Minibinder design against DUF2789 domain-containing protein

Target sequence: MFEQQPTLELLFDQLGLDSDEASIENFIKTHQLPAEQKLHEASFWSKGQSDFLKSHWEKDDEWIVVIDELNEQLHEDSVKK

Starting binder sequence: SDDFSDEELEAILERIIRRIKKLVSPDLFRRIVDRLRRVKRKQPMKQVVKIAQQYLIVQARLAKKRQ

In silico complex, binder last:
Amino acid sequence: MFEQQPTLELLFDQLGLDSDEASIENFIKTHQLPAEQKLHEASFWSKGQSDFLKSHWEKDDEWIVVIDELNEQLHEDSVKK
Amino acid sequence: SDDFSDEELEAILERIIRRIKKLVSPDLFRRIVDRLRRVKRKQPMKQVVKIAQQYLIVQARLAKKRQ
Repeated sequence: MFEQQPTLELLFDQLGLDSDEASIENFIKTHQLPAEQKLHEASFWSKGQSDFLKSHWEKDDEWIVVIDELNEQLHEDSVKK
Repeated sequence: SDDFSDEELEAILERIIRRIKKLVSPDLFRRIVDRLRRVKRKQPMKQVVKIAQQYLIVQARLAKKRQ
């Protein structure tokens, strides 16, 4: 049962990144991915960050929705074109 | 209490999935449906519906932001 649903802020905290709204927006703007690049394989992640994203993206846990949200926002420029 | 039957929960889930389909790309829709099927094999239907509702909330917000 989900008592508390993860947010993008909580995800950034979990990844060890600055998690205020402005920092999240700037990260998304500056780390756009090509359409074919998988989120967890991006070179700017540490190994721990990549492992967290990959493992939860494959799980049926509370993080899958917010990780999909981040993936969509990091592909915004490539998908729109 | 106000428990829904599995049949009622399945109907609710189907309505949520139809709404998600209108908000997301075909590739994302396929991924969401595949994930919901995996959750359905391991979790009660109430959990499946909650995850689907969260997808709907997030994806509606993103779609509105794009307008």

All structures and binding changes described here are computed predictions, not measurements.

1. L28F ranks about level with the starting design, which remains the reference, the best design so far. In the binder's second helix, leucine rests against target E72, and phenylalanine reaches D68 too. Binder R31 and K65 gain salt bridges while Q59 and L62 lose contact with target E72, so the changes may cancel out.

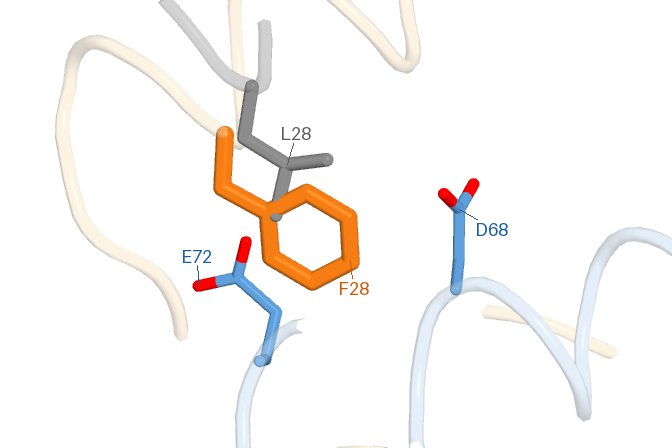
L28F beside target D68 and E72, with the old side chain gray, the new one orange and target residues blue. Each close-up shows one of several predicted models, with close polar atoms joined by dashes; only those that persist from model to model count as bonds in the text.

2. Q47R leaves predicted binding essentially unchanged and is not kept. The glutamine, in the binder's third helix, has no stable partner. Arginine touches target E62 without forming a salt bridge, which may be why the added charge brings no benefit.

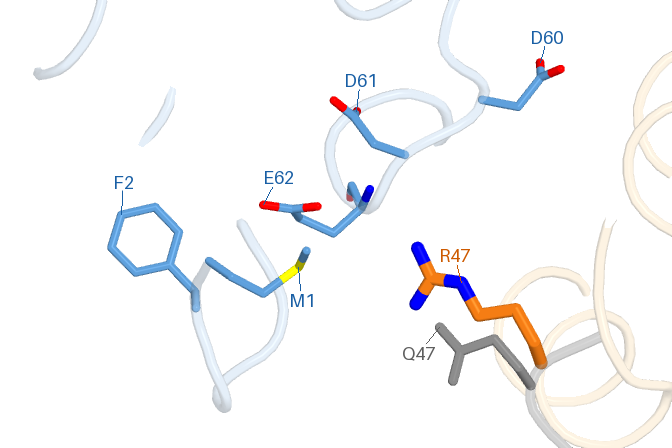
Q47R with target M1, F2, D60, D61 and E62.

3. L28M+R61P ranks worse and is dropped. In the reference, binder L28 lies against target E72 and binder R61 only grazes target E69. The variant cannot be placed reliably, so its contacts are unknown. Proline probably disrupts the third helix, though neither swap is tested alone.

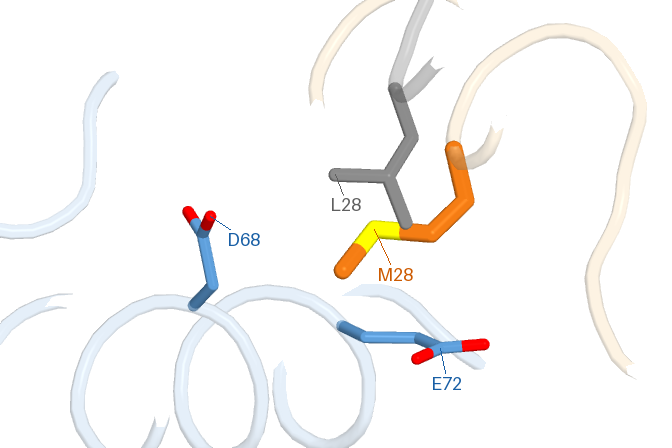
L28M near target D68 and E72.

4. Q54H+Q59F is predicted to bind far better and becomes the reference. Both swaps lie in the third helix. Histidine stays against target Q5 and V65, adds contact with P6, and trades a hydrogen bond to Q5 for one to the P6 backbone. Phenylalanine gives up a hydrogen bond to target E72 and lies across D68, E69 and E72, plausibly covering the carbon portions of these acidic side chains.

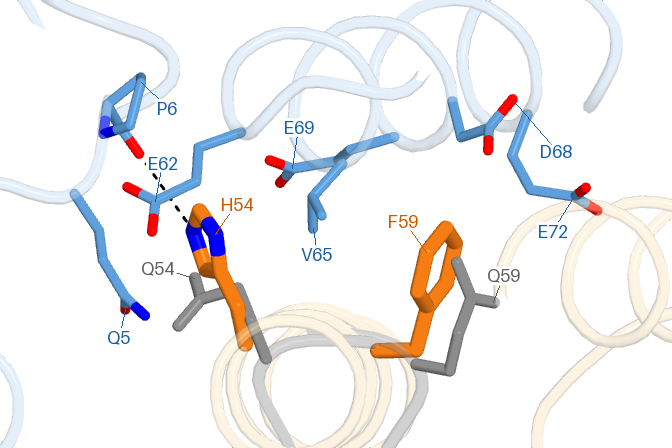
Q54H+Q59F with target Q5, P6, V65, D68, E69 and E72.

5. H54Q ranks about the same, so the reference keeps H54. The restored glutamine touches target Q5 and V65 but not P6, and binder K50 loses its salt bridge to target E62. Those lost contacts appear dispensable. Since this variant differs from the start only by Q59F, that swap seems to carry most of the previous gain.

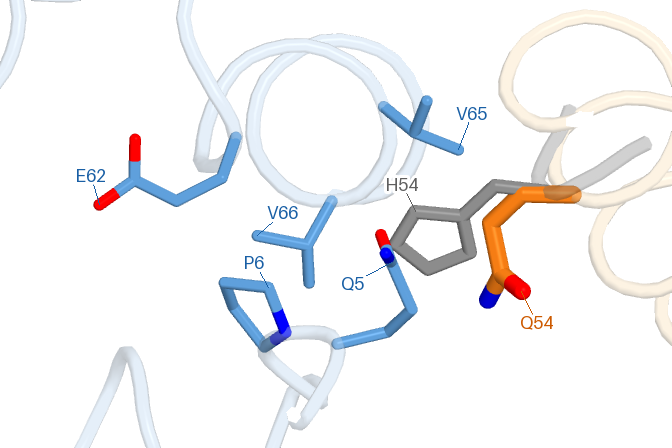
H54Q near target Q5, P6 and V65.

6. With L28K the modelled interface improves, and the swap is carried forward. Leucine merely touches target D68 and E72, whereas lysine forms salt bridges with both. Binder R31 loses its own bridge to target D68, but matching both acidic side chains from position 28 apparently outweighs that loss.

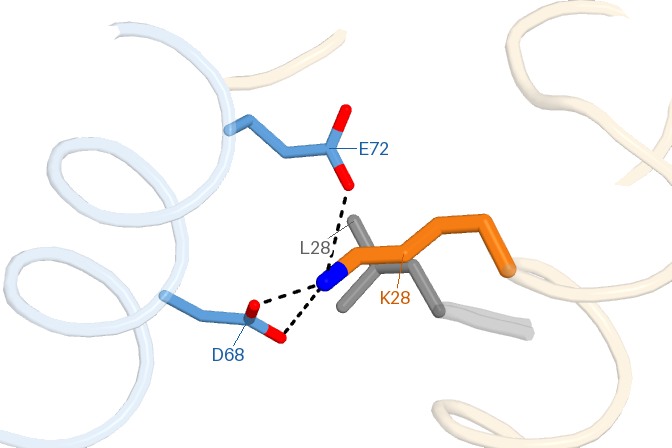
L28K beside target D68 and E72.

7. K28T ranks far worse, and lysine stays. The short, neutral threonine offers a hydrogen bond to target E72 in place of the salt bridges to D68 and E72, supporting the idea that charge and reach matter here. Binder S25 gains contacts, but binder K50 and H54 lose their hydrogen bonds to target Q5 and P6.

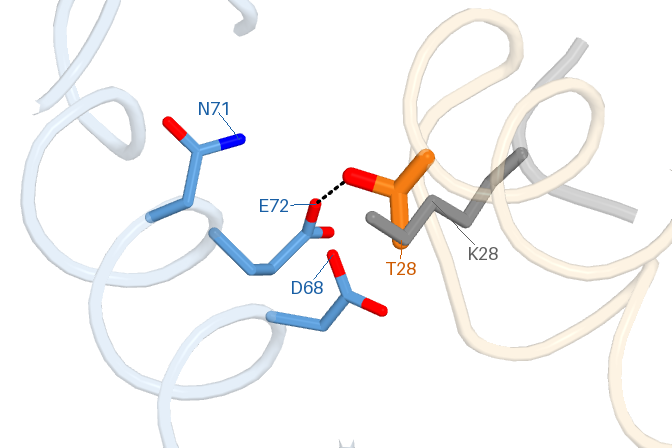
K28T with target D68, N71 and E72.

8. R35V+R61A is predicted to bind far worse and is discarded. From the second helix, binder R35 lies along target W57, D60 and I64 and forms salt bridges with D60 and D68. Valine retains only the I64 contact. Binder position 61 has no lasting contact before or after, so losing R35 is the likelier cause, although the pair does not isolate it.

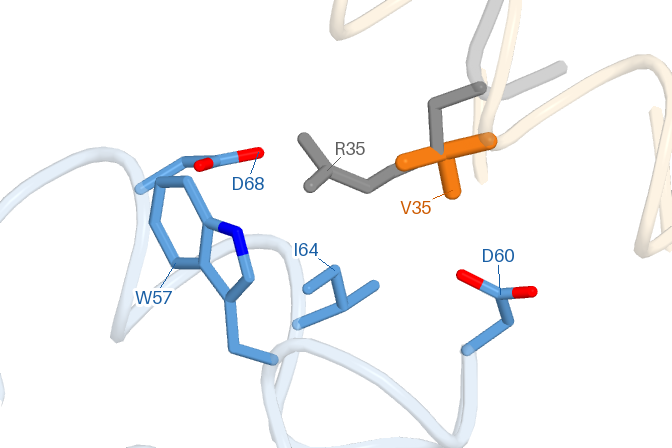
R35V with target W57, D60, I64 and D68.

9. R35P+R38E ranks far worse, leaving the reference unchanged. Both binder arginines pair with target D60 in the reference, and R35 also with target D68. The variant yields no trustworthy bound arrangement. Proline may distort the second helix and glutamate may repel target D60, but their effects cannot be separated.

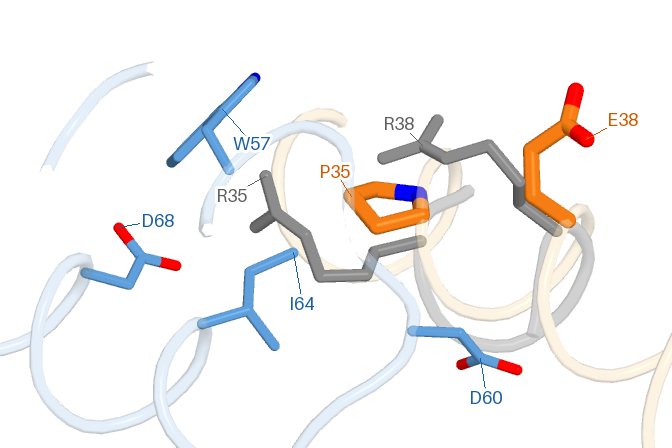
R35P+R38E near target W57, D60, I64 and D68.

10. With K50N+V58W the modelled interface deteriorates sharply, and neither swap is kept. In the third helix, position 50 exchanges its contacts with target Q5 for ones with E3. Tryptophan extends the valine's footprint on target V65 and E69 to D68 and E72. However, the binder shifts, and its R35 loses the salt bridge to target D68. The large ring may force that movement, though asparagine could contribute.

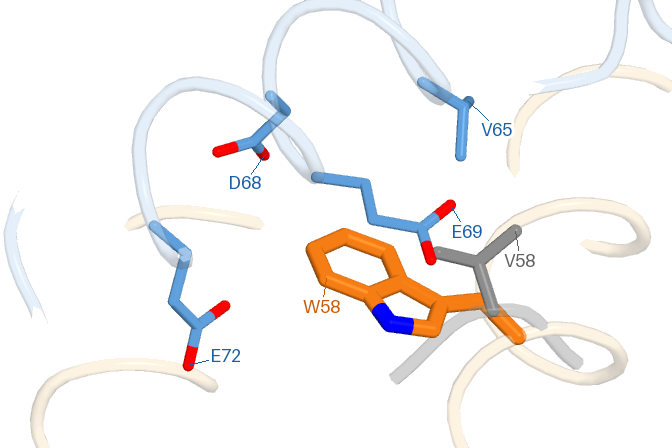
V58W with target V65, D68, E69 and E72.

11. P44G is predicted to bind better and joins the reference. Neither residue makes a stable target contact from this loop between the second and third helices. Nearby, binder Q43 gains hydrogen bonds to the backbone of target K59 and D60, and binder I51 meets target I64, although binder R35 leaves target W57. Glycine's flexibility may let the neighbouring helices settle more closely.

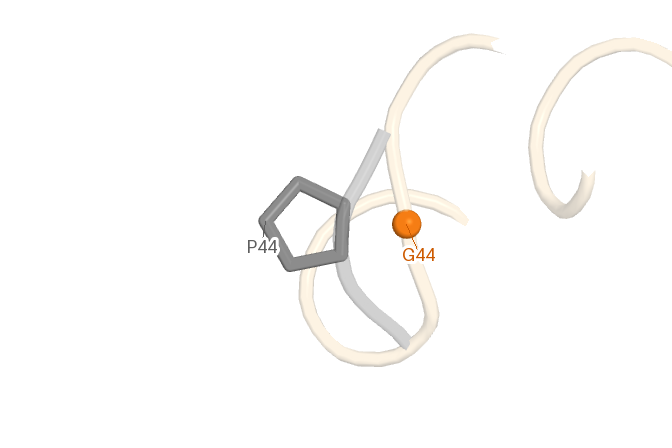
P44G in the binder, with no target residue close enough to be drawn.

12. R66W makes no appreciable difference to the ranking, so arginine stays. At the end of the third helix, it forms salt bridges with target E72 and E76. Tryptophan instead spreads over target E72, Q73, E76 and K80 and hydrogen-bonds to E76. Broader surface contact seems to compensate for the lost charge pairing.

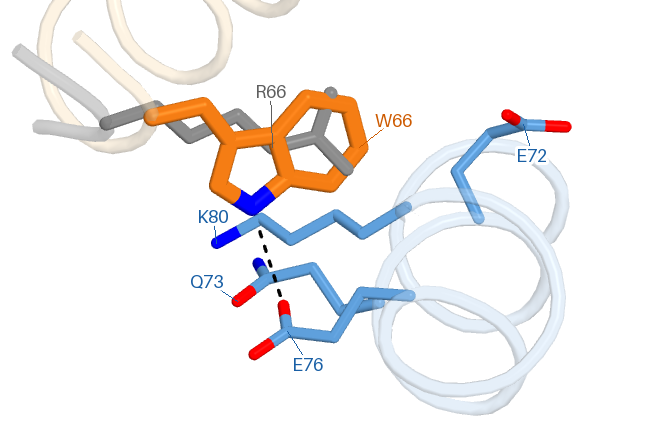
R66W with target E72, Q73, E76 and K80.

13. V39L ranks far worse and is dropped. Both side chains touch target D60 from the second helix, but with leucine, binder Q43 loses its hydrogen bond to that residue's backbone. The longer side chain may crowd a close fit, though the contacts hardly explain so large a decline.

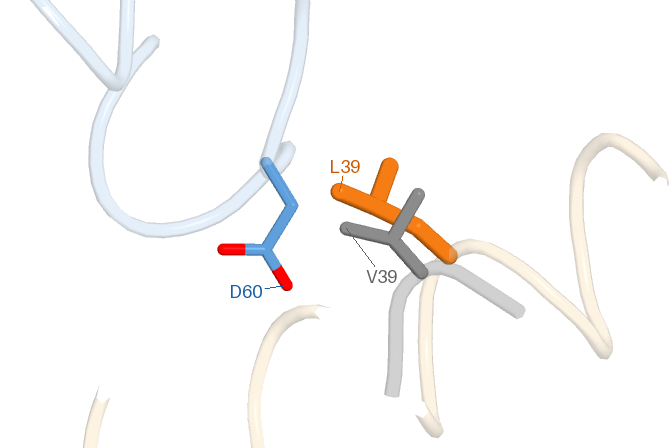
V39L beside target D60.

14. K50N+I51F is predicted to bind much worse and is not adopted. Asparagine only brushes the target's N-terminal residues, losing lysine's salt bridge to target E3 and its backbone hydrogen bond to Q5. Isoleucine touches target I64, while phenylalanine also reaches D60, D61 and V65. Binder Q43 and F59 lose contacts with target K59 and E69, respectively. Both pairs containing K50N fare poorly, but each also adds a bulky ring, so the cause remains open.

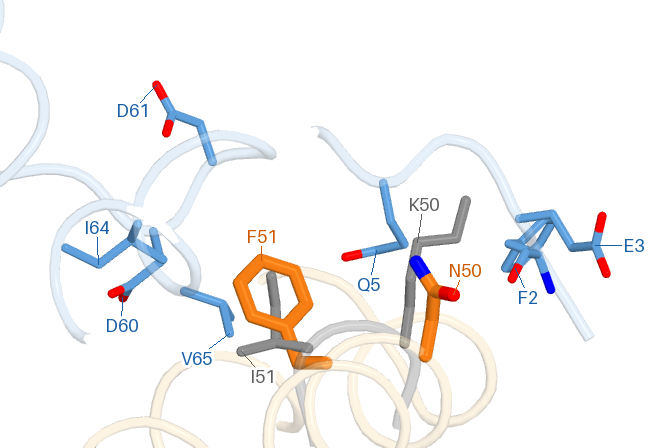
K50N+I51F with target E3, Q5, D60, D61, I64 and V65.

15. With F59A+K64E the modelled interface deteriorates greatly, and the reference stands. Alanine loses the ring's contacts with target D68, E69 and E72. The binder moves, and its K28 no longer pairs with target D68. Binder position 64 has no steady partner either way, which points toward the missing ring, although extra negative charge could also hurt against this acidic target.

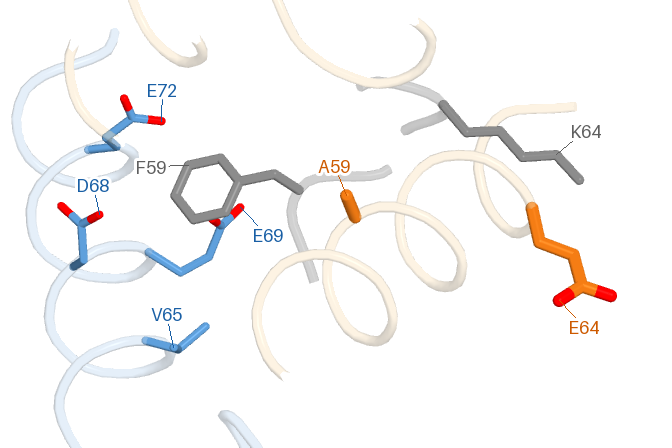
F59A+K64E with target V65, D68, E69 and E72.

16. R38M ranks worse and is not kept. Arginine forms a salt bridge from the second helix to target D60, while methionine, long but uncharged, finds no stable partner. Binder R35 regains contact with target W57, apparently too little to replace the charge pair.

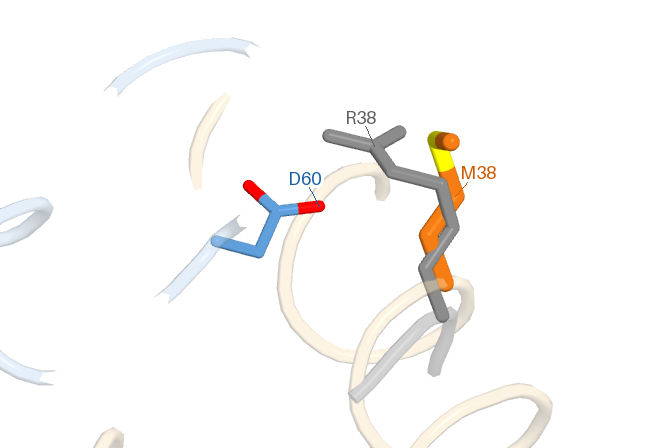
R38M near target D60.

The best design overall is variant 11, which carries L28K+P44G+Q54H+Q59F and is predicted to bind far better than the start, with a confidently modelled interface.

Final binder sequence: SDDFSDEELEAILERIIRRIKKLVSPDKFRRIVDRLRRVKRKQGMKQVVKIAQHYLIVFARLAKKRQ

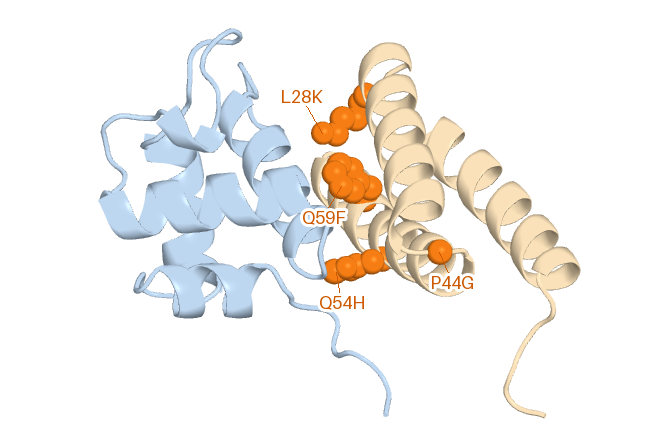
The final complex, with the target pale blue, the binder pale orange and side chains that differ from the start as orange spheres.

The predictions favor a binder that meets this acidic surface with long, positive side chains: K28 against target D68 and E72, and binder R35 and R38 around target D60. They also favor an aromatic ring at binder position 59, lying across target D68, E69 and E72. Binder Y55 and V58 sit alongside it on target V65, while binder K50 and I51 hold target E3 and I64, though none of these is tested alone. Compact valine is preferred at binder position 39, and glycine at 44 seems to help indirectly. Binder position 54 accepts histidine or glutamine, and 66 accepts arginine or tryptophan.

The predictions disfavor removing the positive charge at binder positions 28 and 38 or enlarging V39. Less certainly, because the swaps come in pairs, they argue against prolines within helices, replacing binder R35 or K50, and bulky rings at 51 or 58, even when those rings touch more of the target.